# Substitutions in a minibinder against a Burkholderiales DNA-binding protein

The target is a DNA-binding protein from Burkholderiales, or possibly one domain of it.

Target sequence: MTDDLARELNEQFVQQFGPILSSAELVKALGYSSMAAYRQAITRDTVPVPLFQIRNRRGRFALARDVAIWLSEQRRSATMGGSARSTNDAK

Starting binder: SRAALRRSLRLLRRAASLLRAARSEREMDRAFGATIIVIIIVNDDNDNNDFIEKQFDILVEAKKGRASRAALRRIGLRALSRVSDYLRRRAQ

Structure prediction before any mutation:
């Protein structure tokens, strides 16, 4: 399935931030209300994209591409209503 | 602000008291969890400070690594002491 939204978002993120997003950028891009909310999600392991550390760099990072894909999936799931929840359980 | 400093120091002391008092594995898990929450709050009150963020990272890694009760107590108390000392020095 071609995902034009994910590609468009990734291009926008890469243009504005580069190929990786740092914590401050992730708070905004993932829709957390605050840095504190984001840190709580890290503690609970509920951040919806893979986070990684980079040698000799502080904090955690995510690929702009992974965030773009996740956002596209959230929008798609919302426009499909309840059927996305049913199919996730079957697969 | 002076009020934010007082609140931060009070939270840090209370978390330290919980870590020292914890006897069981369940009590230690709760005390260590409270320590992480306090560090999050204090970091937010201090504009997402890099030094405090480092202490947050240390605590999260210890939790993920499932350190022993003795290690969690030691790691938690050390992080709280370091943040407390940092805040007091910065306020001088």
């Amino acid at each position: 399935m071609t995902d034009d939204l994910a590609r468009e978002l990734n291009e926008q993120f890469v243009q504005q931030f580069g190929p990786i997003l740092s914590s401050a950028e992730l708070v905004k891009a993932l829709g957390y209300s605050s840095m504190a909310a984001y840190r709580q999600a890290i503690t609970r392991d509920t951040v919806p994209v893979p986070l990684f550390q980079i040698r000799n760099r502080r904090g955690r990072f995510a690929l702009a591409r992974d965030v773009a894909i996740w956002l596209s999936e959230q929008r798609r799931s919302a426009t499909m209503g309840g059927s996305a929840r049913s199919t996730n359980d079957a697969k | 602000s002076r009020a934010a400093l007082r609140r931060s120091l009070r939270l840090l002391r209370r978390a330290a008291s919980l870590l020292r008092a914890a006897r069981s594995e369940r009590e230690m898990d709760r005390a260590f969890g409270a320590t992480i929450i306090v560090i999050i709050i204090v970091n937010d009150d201090n504009d997402n400070n890099d030094f405090i963020e480092k202490q947050f990272d240390i605590l999260v890694e210890a939790k993920k690594g499932r350190a022993s009760r003795a290690a969690l107590r030691r790691i938690g108390l050390r992080a709280l002491s370091r943040v407390s000392d940092y805040l007091r020095r910065r306020a001088q």

All structures and binding outcomes here are computed predictions, with no measurements behind them.

Trial 1. The binder takes I36M and D44N in helix 2 and F56V in helix 3, and ranks far worse than the starting design. Originally, I36 rests on target T43, D44 grazes target A36 and R39, and F56 lies against target R39 and I42. The variant cannot be placed reliably. Valine may be too small to replace the ring, but the three effects cannot be separated.

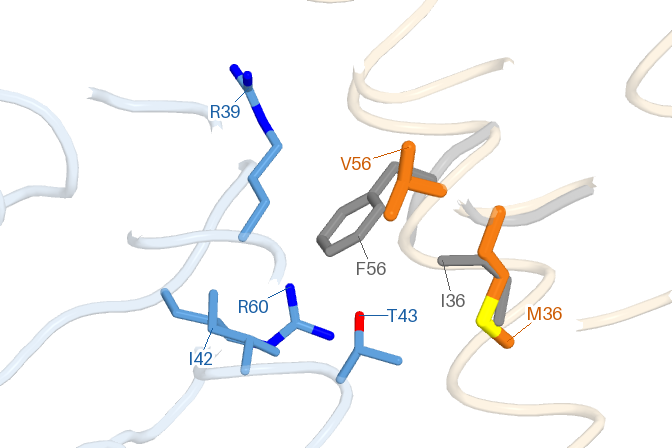
Binder F56V and I36M overlaid on the earlier pose, with old side chains gray, new ones orange and target R39, I42, T43 and R60 blue. Here and below, any dashes link polar atoms that lie close in one sampled model; the discussion ignores those that don't recur across predictions.

Trial 2. With D57W in helix 3, computed binding falls sharply. The aspartate forms a salt bridge with target R60, which tryptophan cannot do. Lost charge or added bulk could be responsible, but the model offers no dependable complex in which to check.

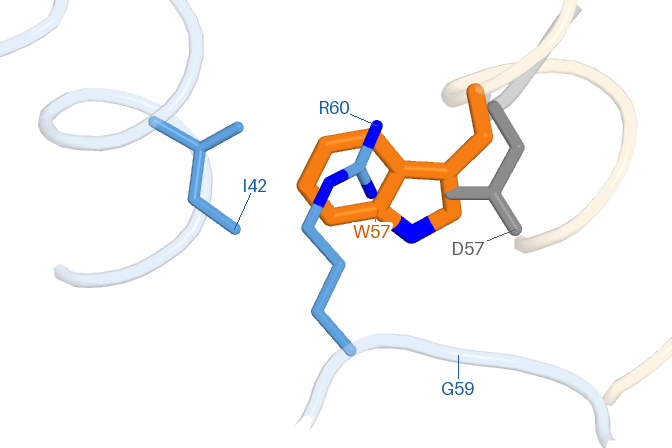
Binder D57W overlaid on the earlier pose, near target I42, G59 and R60.

Trial 3. E53I, also in helix 3, makes the design far less likely to bind, by the model. The glutamate pairs with target R39, and with isoleucine the binder's placement becomes uncertain. The arginine probably needs an acidic partner here.

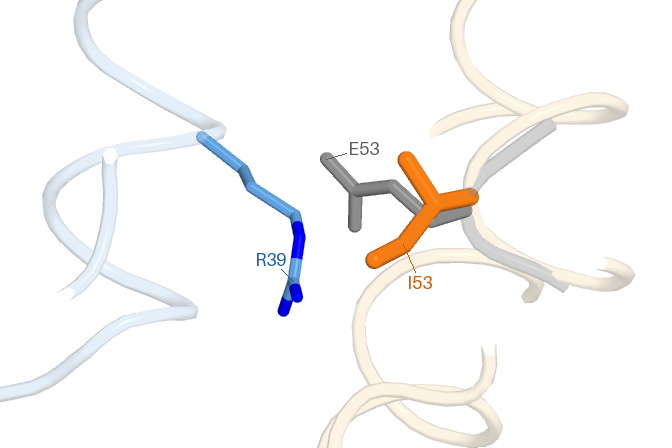
Binder E53I overlaid on the earlier pose, beside target R39.

Trial 4. Together, N43L, F56E and E61K rank far worse, with no convincing bound arrangement. N43, in helix 2, only brushes target R39, so it has little contact to lose. F56E puts a charge where the ring meets target R39 and I42, and E61K turns the acidic partner of target R60 positive. Either could plausibly disrupt the interface.

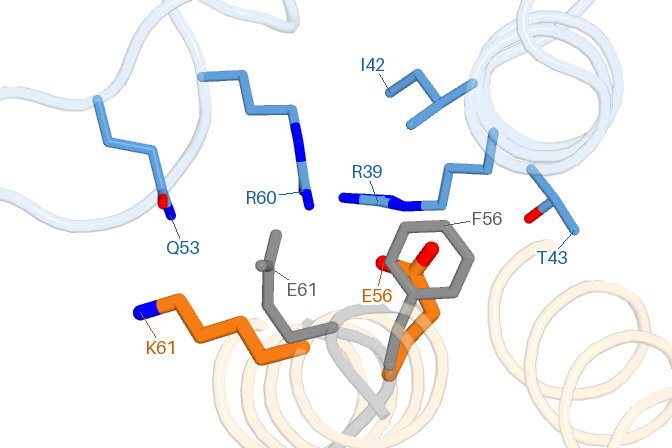
Binder F56E and E61K with target R39, I42, T43, Q53 and R60.

Trial 5. K64Q in helix 3 leaves the ranking about the same. The lysine has no persistent contact, and the glutamine just reaches target I42. Meanwhile, binder E61 trades its salt bridge with target R60 for a hydrogen bond to target Q53. These changes may offset one another, and the starting sequence remains the working design.

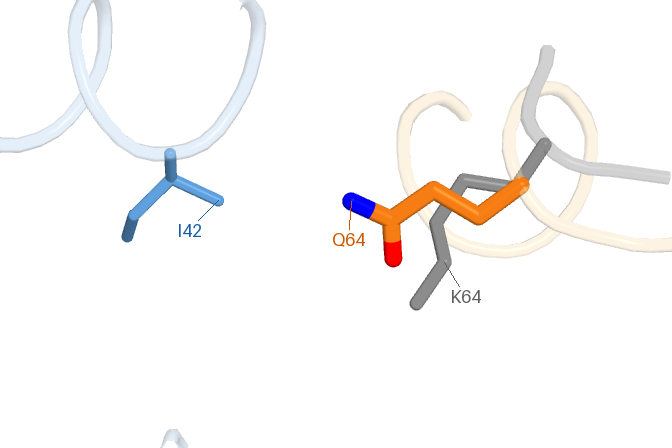
Binder K64Q beside target I42.

Trial 6. Computed binding goes down with I40G in helix 2. The isoleucine sits against target A36, R39 and Q40, and the glycine variant has no well-defined pose. Glycine removes the side chain covering this stretch of target helix and may also loosen the binder's own helix.

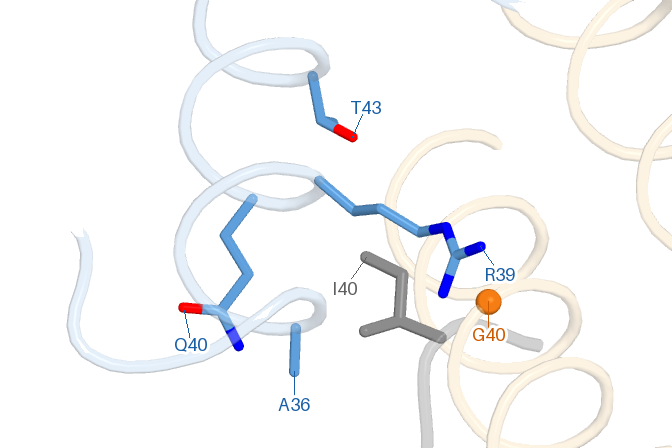
Binder I40G with target A36, R39, Q40 and T43.

Trial 7. G33L in helix 2 ranks better and enters the working design. Glycine makes no lasting contact, while leucine lightly touches target T43. So slight a contact hardly explains the gain, and leucine's greater preference for a helix may contribute.

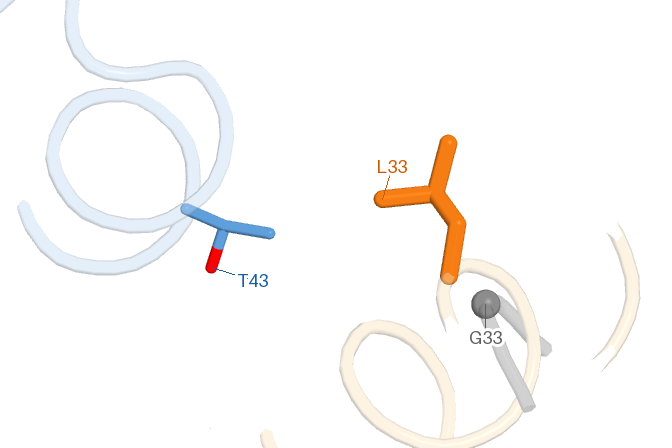
Binder G33L beside target T43.

Trial 8. I37D, E53D and D57W together raise computed binding, and all three are carried forward. Binder position 37 gives up its packing on target Q40, while the shorter D53 keeps the salt bridge to target R39. W57 replaces a charge pair with target R60 by packing against both that arginine and target I42. D57W alone ranks far worse in trial 2, so its effect seems to depend on the surrounding sequence.

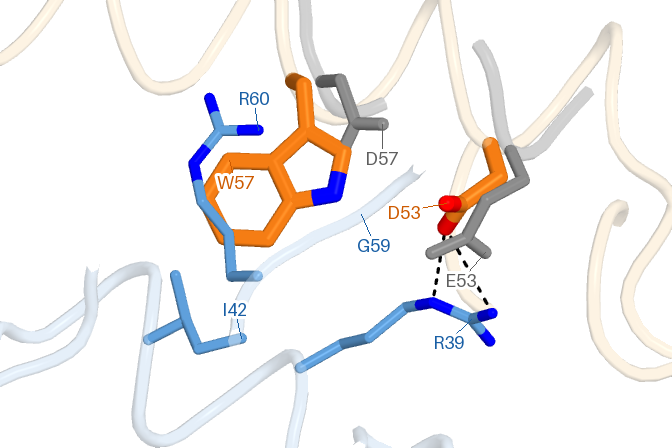
Binder D57W and E53D with target R39, I42, G59 and R60.

Trial 9. E61D in helix 3 ranks about level with the working design. The shorter acid still pairs with target R60, suggesting that charge matters more than reach. Binder D44 also settles against target A36, without evident benefit, and E61 stays.

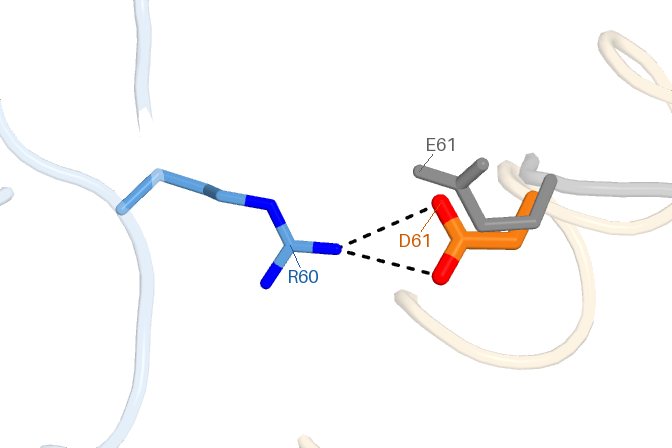
Binder E61D beside target R60.

Trial 10. The combination of D37P, N43R and E61D is far less likely to bind, by the model, and yields no reliable complex. Since E61D is neutral alone, suspicion falls on helix 2. D37 has no steady contact to lose, but proline could distort the helix, and arginine at binder position 43 could repel target R39, which the asparagine just touches.

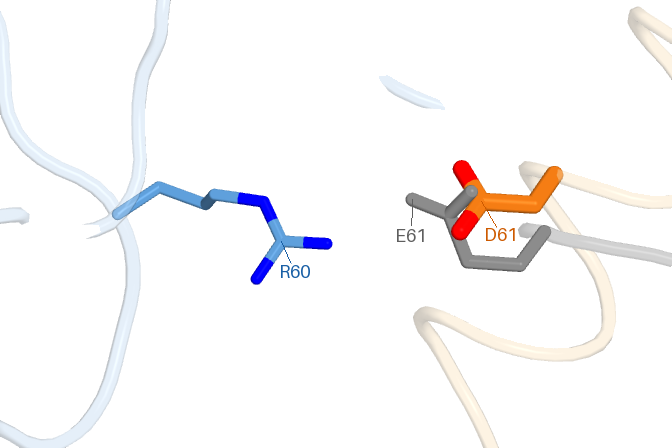
Binder E61D with target R60.

Trial 11. E61H ranks worse. The salt bridge to target R60 disappears, and the histidine, probably mostly uncharged, finds no stable partner on the target. Taken with the tolerated aspartate, this suggests that the working design benefits from a negative charge here.

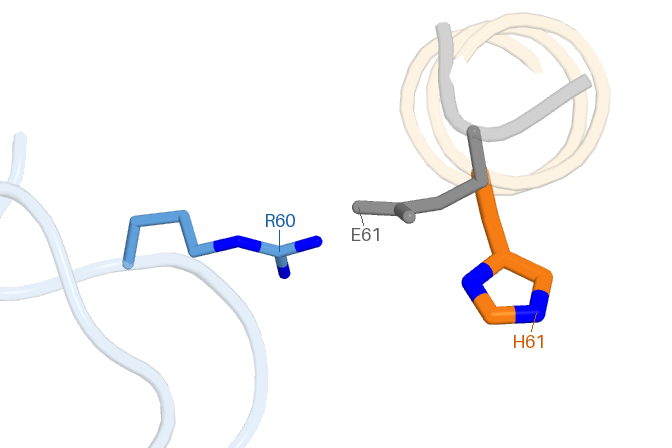
Binder E61H beside target R60.

Trial 12. The reversion W57D leaves computed binding essentially unchanged. Packing on target I42 and R60 gives way to the original salt bridge with R60, and the two appear to serve about equally. The gain in trial 8 may therefore owe more to I37D or E53D, though neither is tested alone. The working design keeps W57.

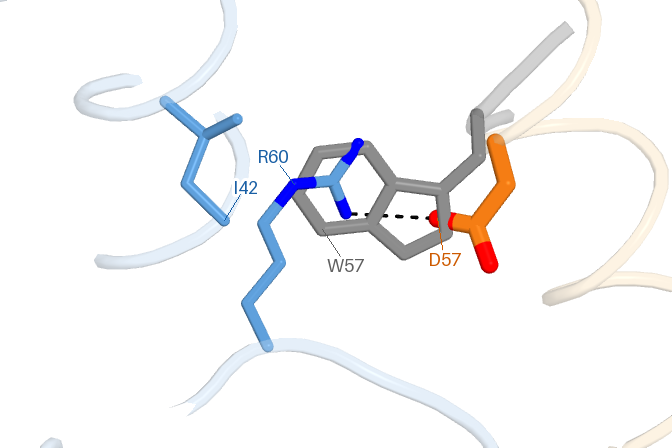
Binder W57D with target I42 and R60.

Trial 13. With I40Q, F56I and W57Q, the design ranks far worse and loses its defined placement. The original side chains together cover target A36, R39, Q40, I42 and R60. Two polar amides and a smaller, branched side chain probably make a poor replacement for that hydrophobic surface, although no single substitution can be blamed.

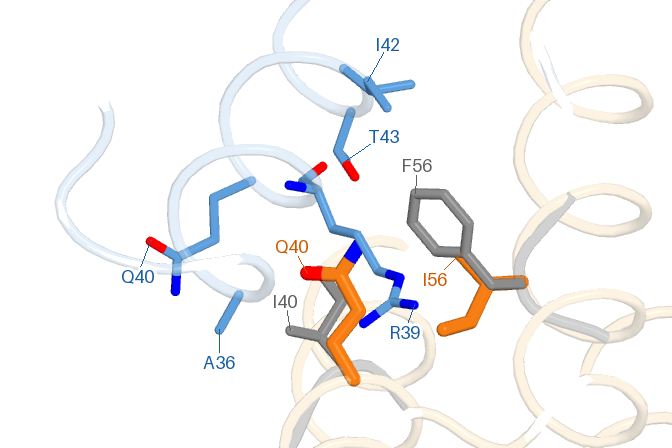
Binder I40Q and F56I overlaid on the earlier pose, with target A36, R39, Q40, I42 and T43.

Trial 14. D50E, F56D and K63P, all in helix 3, send computed binding steeply down. In the working design, D50 packs and pairs with target R58, F56 covers target R39 and I42, and K63 hydrogen-bonds to the backbone of target T43. The variant's contacts cannot be trusted. An acid in place of the ring and a proline in the helix both look more damaging than the longer acid at position 50.

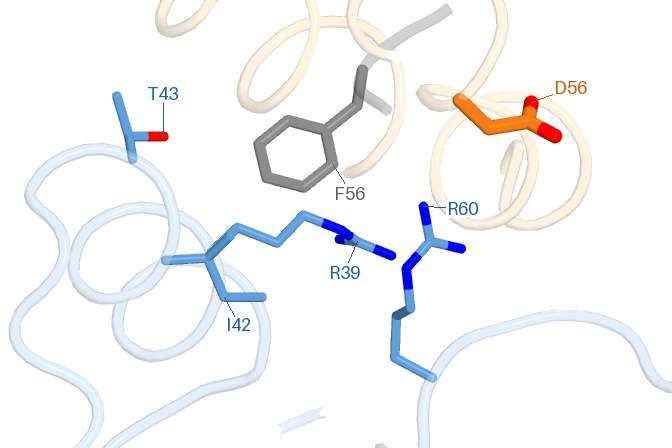
Binder F56D overlaid on the earlier pose, with target R39, I42, T43 and R60.

Trial 15. N43L on its own makes the design more likely to bind, by the model, and is kept. Where asparagine only skims target R39, leucine packs against it. An arginine has a hydrocarbon stem beneath its charged tip, which plausibly suits a nonpolar neighbor. The result also hints that the loss in trial 4 comes from the other substitutions, though the background differs.

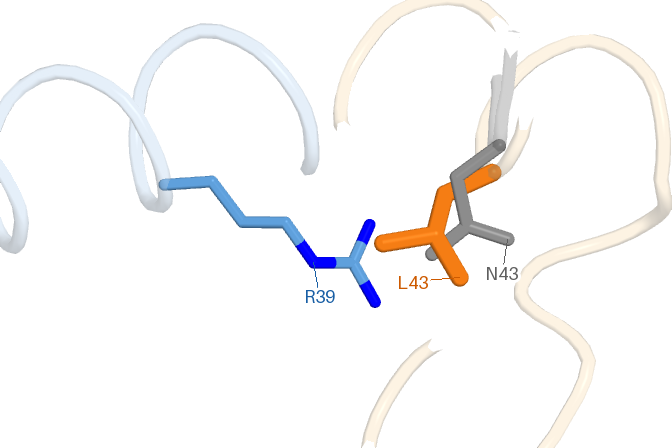
Binder N43L beside target R39.

Trial 16. I40W, F56Q and V60F rank far worse than the new working design, and the model cannot settle on a pose. I40 fits against target A36, R39 and Q40, while F56 and V60 share target I42. The larger rings at binder positions 40 and 60 may crowd the target helix just as glutamine removes the aromatic packing at 56.

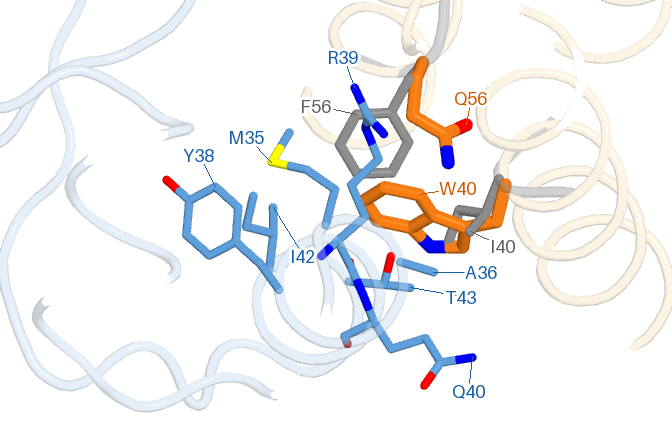
Binder I40W and F56Q overlaid on the earlier pose, with target residues including A36, R39, Q40 and I42.

Trial 17. E61D, now tried with L43 present, again makes no real difference to the ranking. Either acid forms the salt bridge to target R60, which supports some freedom in side-chain length. The glutamate is retained.

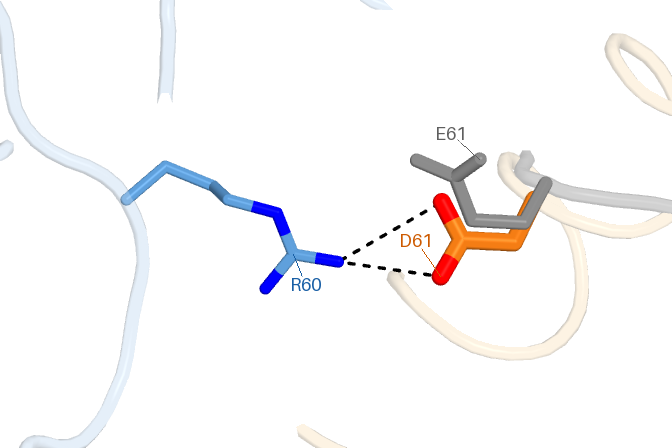
Binder E61D next to target R60.

Trial 18. Computed binding holds about steady with D50Y in helix 3. The aspartate lies against target R58, and tyrosine preserves that packing while adding a hydrogen bond to the same arginine. The extra bond brings no clear advantage, perhaps because water can satisfy these groups as well. D50 remains.

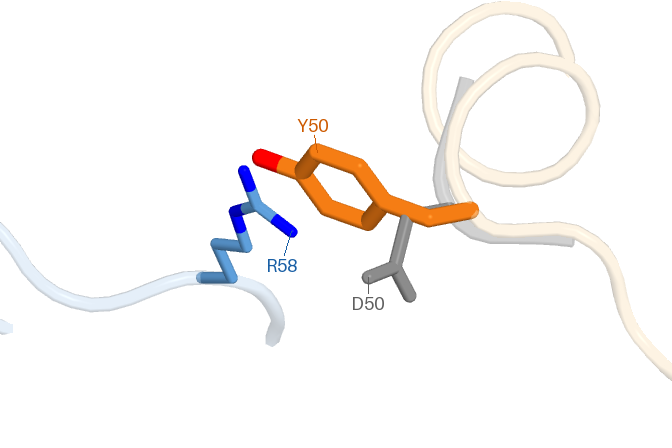
Binder D50Y beside target R58.

Trial 19. W57M ranks worse and is not adopted. Methionine still lies against target R60 but loses the tryptophan's contact with target I42, and binder loop residue N48 stops packing on target M35. Methionine offers neither the broad ring of tryptophan nor the charge of aspartate, which may be why it falls short.

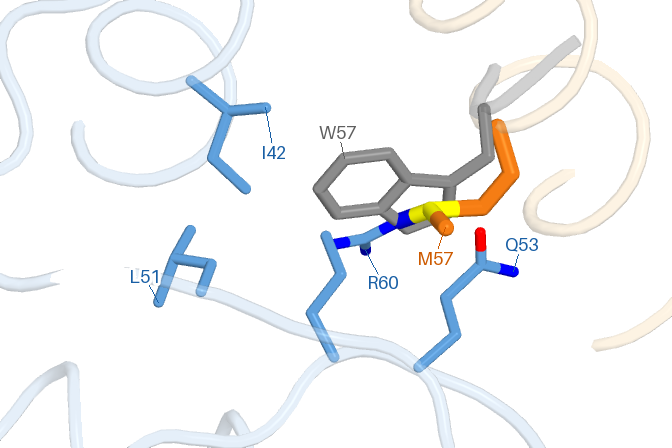
Binder W57M with target I42, L51, Q53 and R60.

The best design overall is the working design from trial 15, carrying G33L, I37D, N43L, E53D and D57W. It ranks far better than the start, and its interface is predicted with confidence.

Final binder: SRAALRRSLRLLRRAASLLRAARSEREMDRAFLATIDVIIIVLDDNDNNDFIDKQFWILVEAKKGRASRAALRRIGLRALSRVSDYLRRRAQ

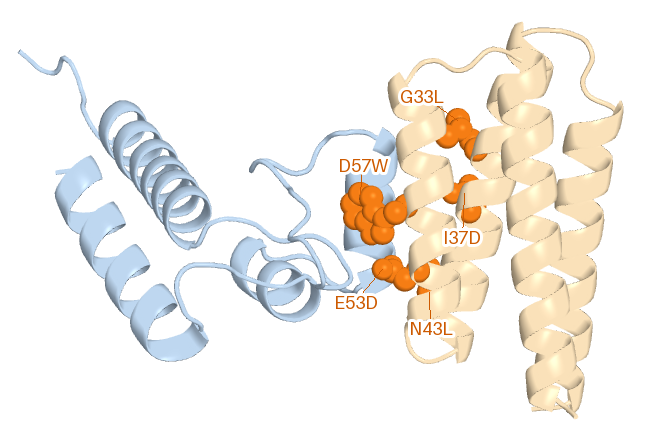
The final complex, with the target pale blue, the binder pale orange and side chains that differ from the start as orange spheres.

The predictions favor a binder that lays hydrophobic side chains along the target helix from A36 to T43. Binder I40 covers target A36, R39 and Q40, and leucine does better than asparagine at binder position 43, against target R39. Binder F56 bridges target R39 and I42, and every variant that replaces it ranks far worse, although it is never changed alone. Binder I36 and V60 extend this surface to target T43 and I42. At its edges, binder N48 hydrogen-bonds to target R39 and binder K63 to the backbone of target T43, though none of these four is tested singly.

Around that surface, the predictions favor acids facing the target's arginines: aspartate or glutamate at binder position 53 for R39, and at 61 for R60. Binder position 57 accepts aspartate or, in the later designs, tryptophan, while position 50 accepts aspartate or tyrosine against target R58. Leucine is preferred to glycine at binder position 33. The changes to avoid are removing the charge at 53 or 61, stripping the side chain from 40 and placing methionine at 57. On the weaker evidence of combined substitutions, it also seems best to keep the ring at 56 and to leave proline out of the contacting helices.